A tryptophan sits among a cysteine, a histidine and several aromatic rings on the surface of our target, a peptide-methionine (S)-S-oxide reductase from Bacteroidota. Enzymes of this family repair oxidised methionine. A 63-residue minibinder meets the site with two helices.

Target sequence: MKKIGFGGGCHWCTEAIFQALHGVELVEQGWISSVSPYDTFSEAVIVHFTKDINLEVLIEVHLLTHSSASAHSMRDKYRSAVYYFDDNDKAVIESVIGKLALENDTSYITQVLPFVDFRLNSENYLNYYKKDKHKPFCLTNINPKLTAIRKKFGQQVRTDF

Starting binder: HETDEEKRDLAFQIHIDKAQEHPEHADRIQDIMERMAEALAKGLGSVDAIINAASAELRRVLQ

Folding the sequences together gives this model.
């Protein structure tokens, strides 16, 4: 089982997006820090995945489900990033983002950063979508993203989610 | 100059952070956020007006 981190959108949304994917076994919602100058904690998730989903799909889902081309004023606090746990993954992730940038004619501001540390969110906020899918936040901010990934990735998205 | 989508995403991130940072007000802040989400979904004003109203409520809770 492999691990990868994702940050850039709200971590309540990001948790639900990855929980919806076949091949994702666990999503830990919290904050990730990296190396200087990115050694502050920023909202993120750690995704635990099997061979049933490939890394390219995980990266594309992330880029599609947050404002990955926006260098808005709060990006110092809300970093757009993919966090690797294995140094061998860095070049692979960079290559995937570069390929997707060409395919989509888009300049992603998403960084590829080493994982350093993680802080889990309190139980009250874990599984926000699963606990009540009908909250206005879920209908407005999560469901449209789930619809988008179902259209693009079909069978990779769980039917019961 | 930010798009409406960027403004919405950022407003939600800010409210979520504040609810997590202020457990004594978390239910109130989450309620503000959920009402903002409902107003945005129903088009009950411009995106700027809806976000500004939610931000004003948040400031009153936190003062």
């Amino acid at each position: 089982m492999k691990k990868i981190g994702f940050g850039g959108g709200c971590h309540w949304c990001t948790e639900a997006i990855f929980q919806a994917l076949h091949g994702v076994e666990l999503v830990e919602q919290g904050w990730i820090s990296s190396v200087s100058p990115y050694d502050t904690f920023s909202e993120a998730v750690i995704v635990h995945f099997t061979k049933d989903i490939n890394l390219e799909v995980l990266i594309e889902v992330h880029l599609l489900t947050h404002s990955s081309a926006s260098a808005h004023s709060m990006r110092d606090k809300y970093r757009s990033a993919v966090y690797y746990f294995d140094d061998n993954d860095k070049a692979v992730i960079e290559s995937v983002i570069g390929k997707l940038a060409l395919e989509n004619d888009t300049s992603y501001i998403t960084q590829v950063l080493p994982f350093v540390d993680f802080r889990l969110n309190s139980e009250n906020y874990l599984n926000y979508y699963k606990k009540d899918k009908h909250k206005p936040f879920c209908l407005t901010n999560i469901n449209p993203k789930l619809t988008a990934i179902r259209k693009k990735f079909g069978q990779q998205v769980r039917t019961d989610f | 100059h930010e798009t409406d989508e960027e403004k919405r995403d950022l407003a939600f991130q800010i409210h979520i952070d504040k609810a997590q940072e202020h457990p004594e007000h978390a239910d109130r802040i989450q309620d503000i956020m959920e009402r903002m989400a409902e107003a945005l979904a129903k088009g009950l004003g411009s995106v700027d007006a809806i976000i500004n109203a939610a931000s004003a409520e948040l400031r009153r809770v936190l003062q």

All structures here are computed, and every outcome comes from comparing predicted interfaces rather than from measurement. Each design modifies the reference, the best binder so far, beginning with the starting sequence. Residues belong to the binder unless marked as the target's.

## Design 1: E38->Y

How does E38->Y affect recognition of the target?

Prediction: Recognition suffers. Glutamate and tyrosine both rest against target P136 from helix 2. Distant E6 loses its packing against target S70, but the contacts offer no clear cause.

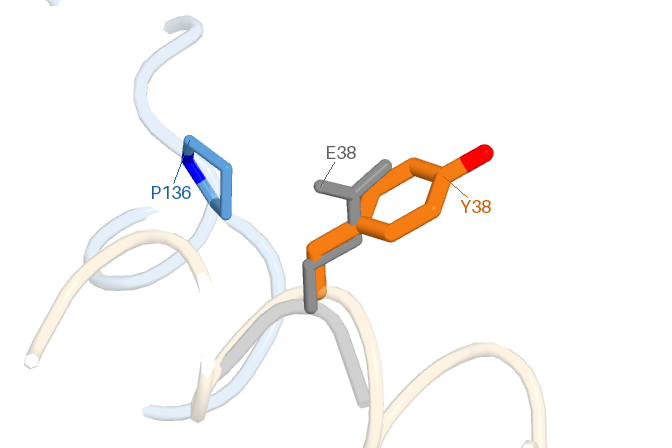
E38->Y beside target P136, with the old side chain gray, the new one orange and target residues blue. Only one of the repeated predictions is pictured each time, with dashes for its possible hydrogen bonds; the description keeps to bonds found in a majority of the models.

## Design 2: A41->R

Would the binder bind better or worse after A41->R?

Prediction: Better. On helix 2, alanine only grazes target T140, whereas arginine reaches target L139. Its long hydrocarbon stem probably supplies useful packing. This becomes the reference.

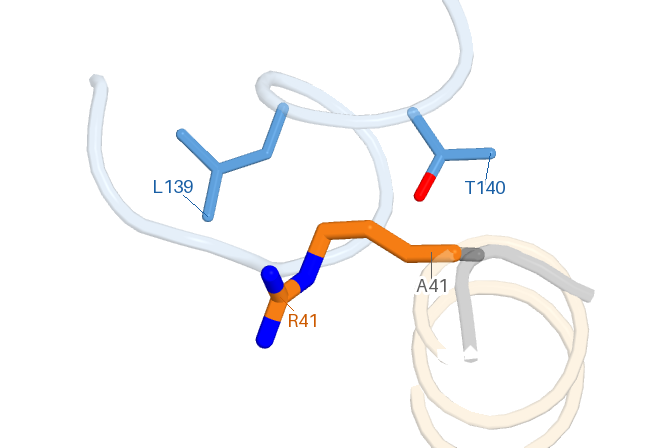
A41->R with target L139 and T140.

## Design 3: Q20->V/A37->W

What happens to binding with Q20->V/A37->W?

Prediction: It probably deteriorates sharply. In the reference, Q20 on helix 1 hydrogen-bonds to target H11, W12 and N121, while A37 on helix 2 nestles against target P136 and F137. The variant cannot be placed reliably. Tryptophan may be too bulky, though the two effects are not separated.

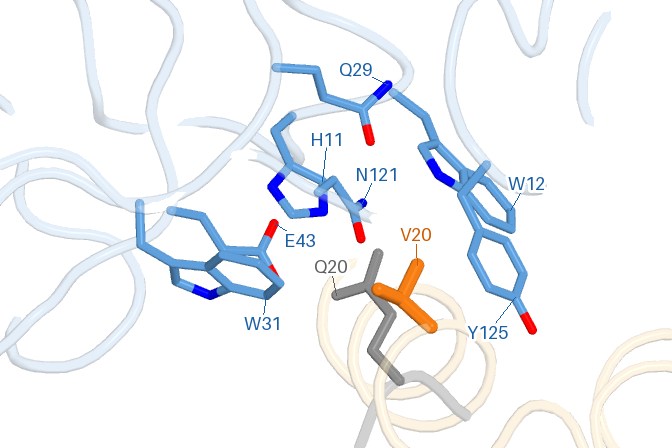
Q20->V with target H11, W12 and N121.

## Design 4: D17->Q

Would the D17->Q variant bind better or worse than the reference?

Prediction: Worse than the reference. On helix 1, D17 forms a salt bridge with target K77 and a hydrogen bond with target Y78. Glutamine merely leans on that lysine, although the lost bonds may not explain the decline.

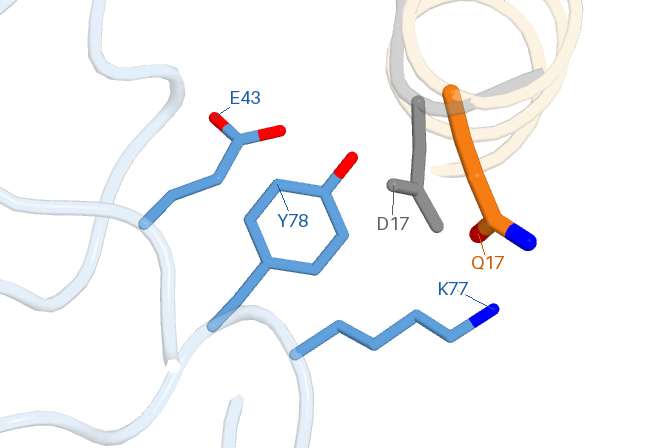
D17->Q with target E43, K77 and Y78.

## Design 5: E6->D/I16->F

Does E6->D/I16->F leave less affinity than the reference has?

Prediction: Yes, much less. On helix 1, D6 turns a glancing contact with target S67 into a hydrogen bond. F16 keeps isoleucine's partners, target C10, W12 and F137, but neighbouring Q13 and D17 rearrange their contacts. The larger ring may crowd the site, though neither change is tested alone.

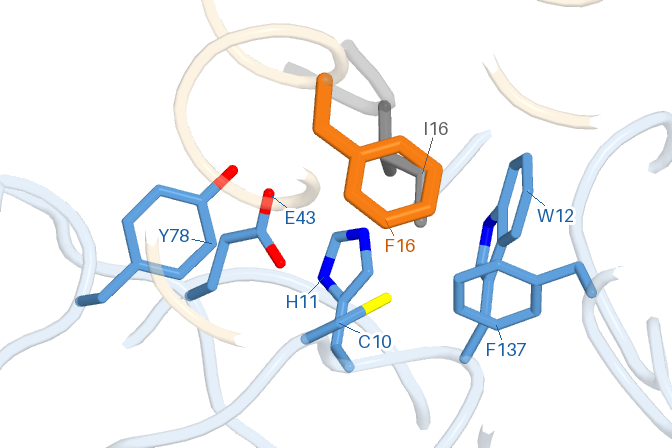
I16->F with target C10, W12 and F137.

## Design 6: R8->M/Q30->L

What does R8->M/Q30->L do to recognition?

Prediction: Recognition improves. Position 30 on helix 2 trades a hydrogen bond to target Y128 for packing against target W12, a natural partner for leucine. Position 8 on helix 1, previously without a steady partner, brushes target T140. Either could be responsible, and both carry forward.

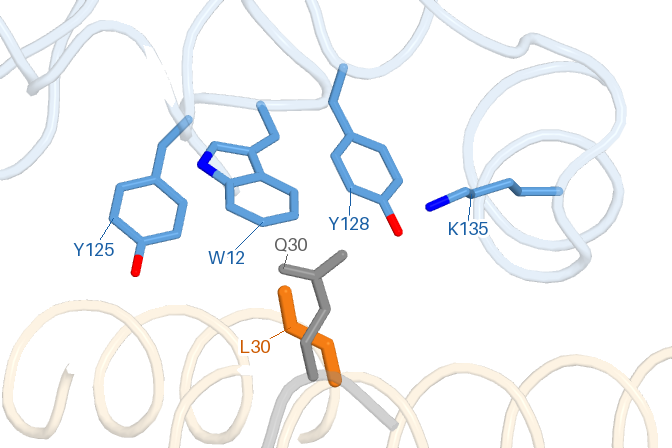
Q30->L with target W12 and Y128.

## Design 7: Q20->V/E21->W

Is binding better or worse after Q20->V/E21->W?

Prediction: Neither, it should be similar. Q20's hydrogen bonds disappear, as does E21's salt bridge to target K77. Both new side chains settle against target W31, so nonpolar contact may compensate. The reference stays.

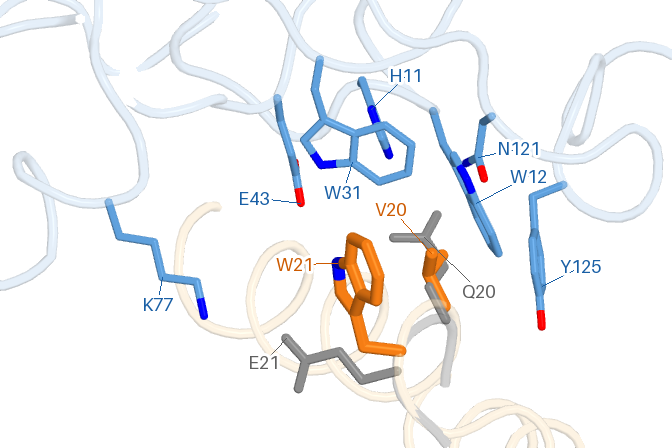
Q20->V/E21->W with target H11, W12, W31 and K77.

## Design 8: A37->L

What happens to binding when the binder carries A37->L?

Prediction: It probably falls steeply. Leucine still touches target P136 and F137, but the backbone hydrogen bond to target T140 is gone. The extra bulk plausibly prevents helix 2 from approaching closely.

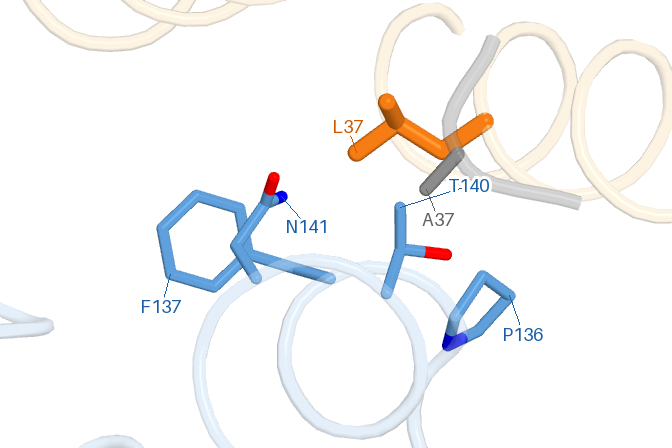
A37->L with target P136, F137 and T140.

## Design 9: D17->H

Would the D17->H variant bind better or worse than the reference?

Prediction: Neither; about the same. Like glutamine, histidine lies against target K77, giving up aspartate's bonds and its likely repulsion from target E43. The contacts do not explain why only histidine is tolerated.

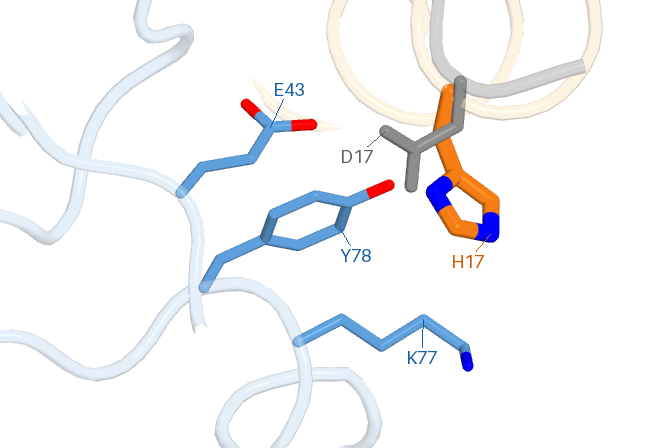
D17->H with target E43, K77 and Y78.

## Design 10: Q13->F/E34->Y

Does the Q13->F/E34->Y variant retain less affinity?

Prediction: No, about the same. On helix 1, F13 loses a hydrogen bond to the backbone of target G9 but reaches target H72 and M74. On helix 2, Y34 keeps the hydrogen bond to target Y128 and loses one to the backbone of target F137. Added packing may offset the losses.

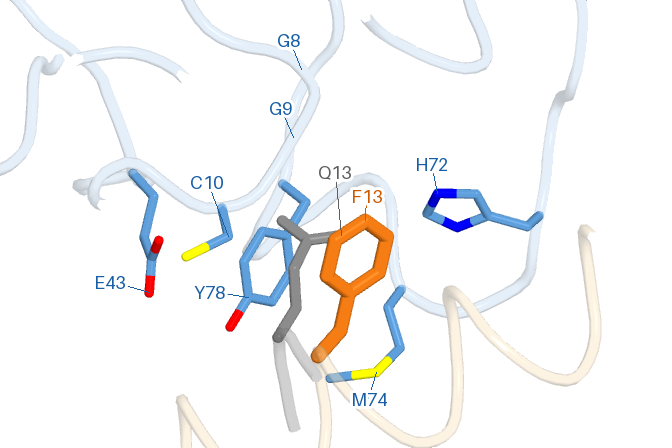
Q13->F with target G9, H72 and M74.

## Design 11: F12->L

How does recognition respond to F12->L?

Prediction: It looks essentially the same. Leucine on helix 1 keeps the contacts with target F137 and N141, while R41 takes over packing against target T140. A smaller hydrophobic side chain apparently suffices.

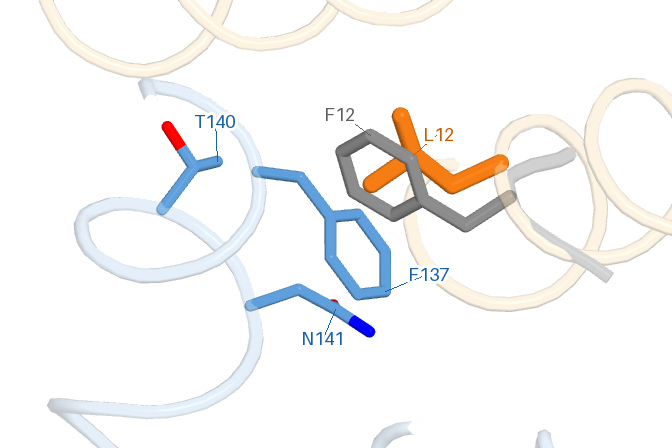
F12->L with target F137, T140 and N141.

## Design 12: F12->T/Q20->K

Would binding be better or worse after F12->T/Q20->K?

Prediction: Far worse, apparently. Threonine touches target F137 but no longer target T140 or N141. Lysine gains a salt bridge to target E43 while losing hydrogen bonds to target W12 and N121. Either loss could matter.

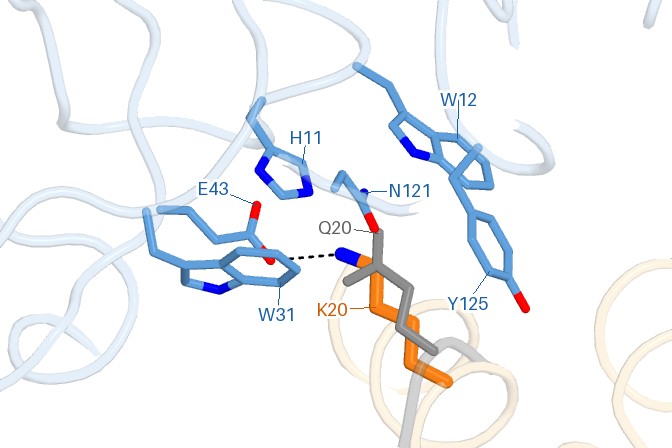
Q20->K with target H11, W12, E43 and N121.

## Design 13: E21->K

What happens to binding with E21->K?

Prediction: It probably improves. Surprisingly, a salt bridge to target K77 gives way to neighbouring positive charges. Elsewhere on helix 1, D9 and Q13 gain hydrogen bonds to target S67 and E43 respectively, and L10 meets target H72. Perhaps the helix sits better overall. This becomes the reference.

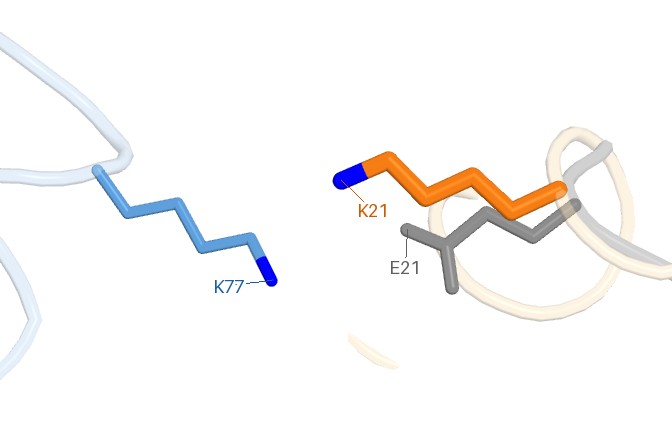
E21->K with target K77.

## Design 14: A37->Q

Would the A37->Q variant bind better or worse than the reference?

Prediction: Far worse than the reference. Alanine's snug fit against target P136 and F137 gives way to a complex with no dependable arrangement. Polar and nonpolar replacements both fare badly, suggesting that size is the problem.

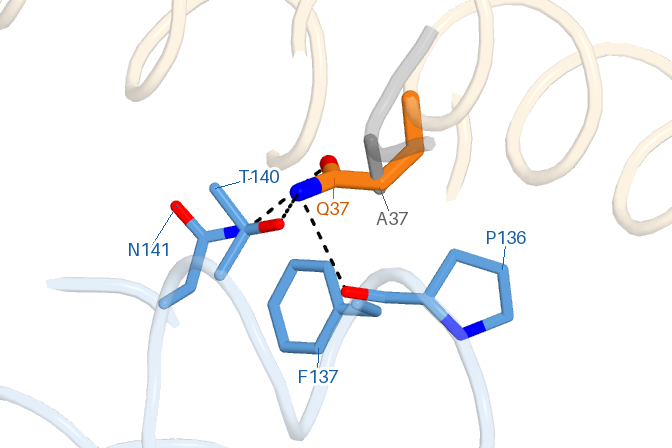
A37->Q with target P136, F137 and T140.

## Design 15: L10->F

Does the L10->F variant retain less affinity?

Prediction: No, it retains about the same. Phenylalanine keeps leucine's contacts with target H72, M74 and Y78 and adds target R75. This patch seems to accommodate a ring without rewarding it.

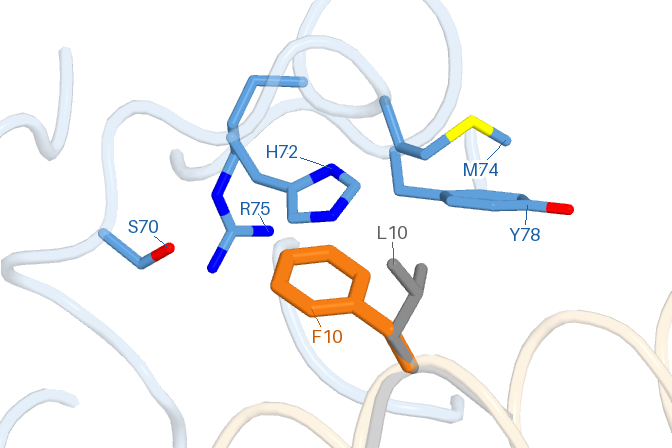
L10->F with target H72, M74, R75 and Y78.

## Design 16: E2->R/E6->L

What is the effect of E2->R/E6->L on recognition?

Prediction: Recognition suffers. Loop position 2 loses its faint contact with target H72, and L6 only skims target S67 and S70, where glutamate packs. Leucine may suit these polar serines poorly, but either change could contribute.

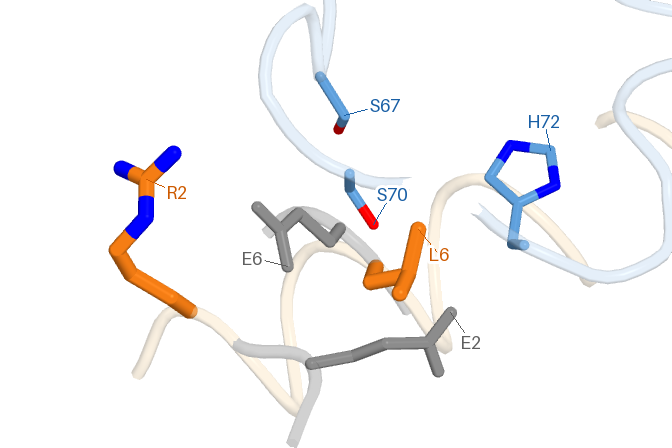
E2->R/E6->L with target S67, S70 and H72.

## Design 17: E34->V

Would the binder bind better or worse after E34->V?

Prediction: Much worse, it seems. Glutamate hydrogen-bonds to target Y128 and the backbone of target F137, whereas valine just rests on target P136. Reach and a polar tip, which tyrosine also offers, probably matter here.

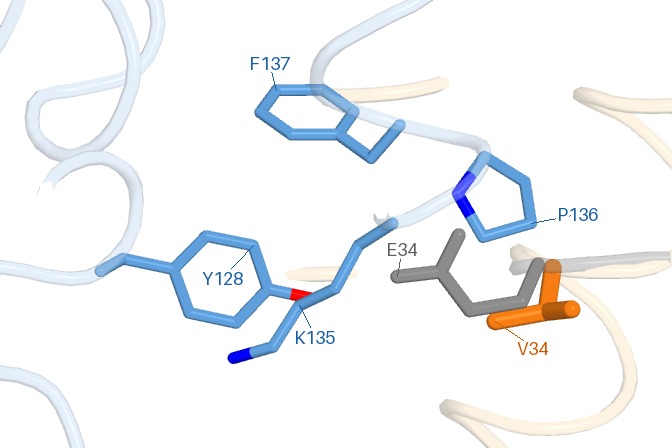
E34->V with target Y128, P136 and F137.

## Design 18: F12->H

What happens to binding when the binder carries F12->H?

Prediction: It probably deteriorates greatly. Histidine gains a hydrogen bond to target N141 but stops packing against target T140, and D9 loses its bonds to target S67 and K145. Since leucine is tolerated, the likely problem is polarity beside target F137.

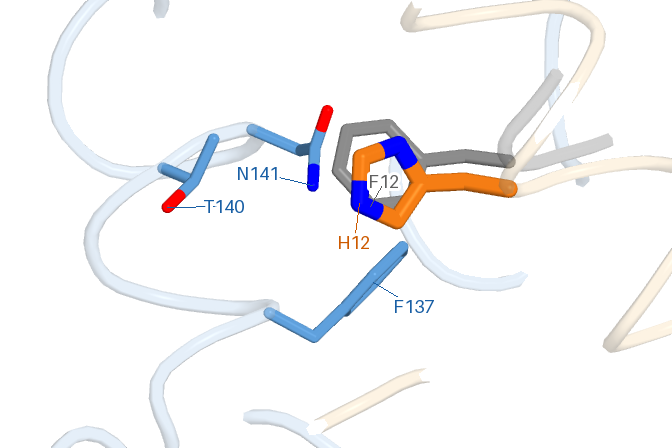
F12->H with target F137, T140 and N141.

## What this target wants

The best binder is design 13, which carries R8->M/E21->K/Q30->L/A41->R. It is predicted to bind far better than the start, with a confidently modelled interface.

Final sequence: HETDEEKMDLAFQIHIDKAQKHPEHADRILDIMERMAEALRKGLGSVDAIINAASAELRRVLQ

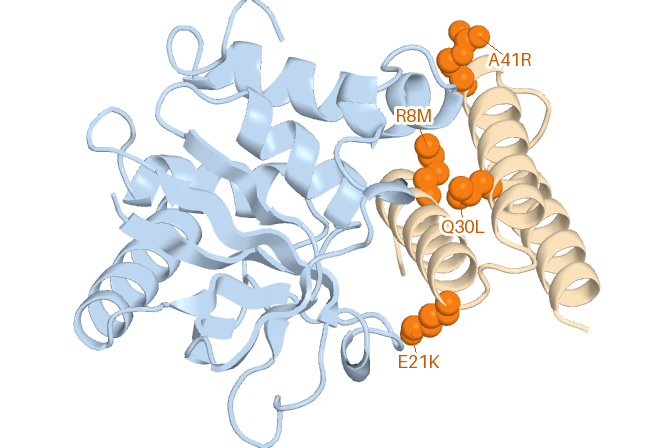
The final complex, with the target pale blue, the binder pale orange and side chains that differ from the start as orange spheres.

The predictions favor a hydrophobic centre: phenylalanine or leucine at 12, isoleucine at 16 and a small alanine at 37, all against target F137. Leucine or phenylalanine at 10 covers target M74 and Y78.

Around that centre, they favor a long hydrogen-bonding side chain at 34, arginine at 41, lysine over glutamate at 21, and M8 together with L30. Q13, D17 and Q20 supply polar contacts, though each can be replaced in some context.

The clearest things to avoid are bulk at 37, polarity at 12 and a short nonpolar side chain at 34. An added hydrogen bond or salt bridge does not by itself promise better predicted binding.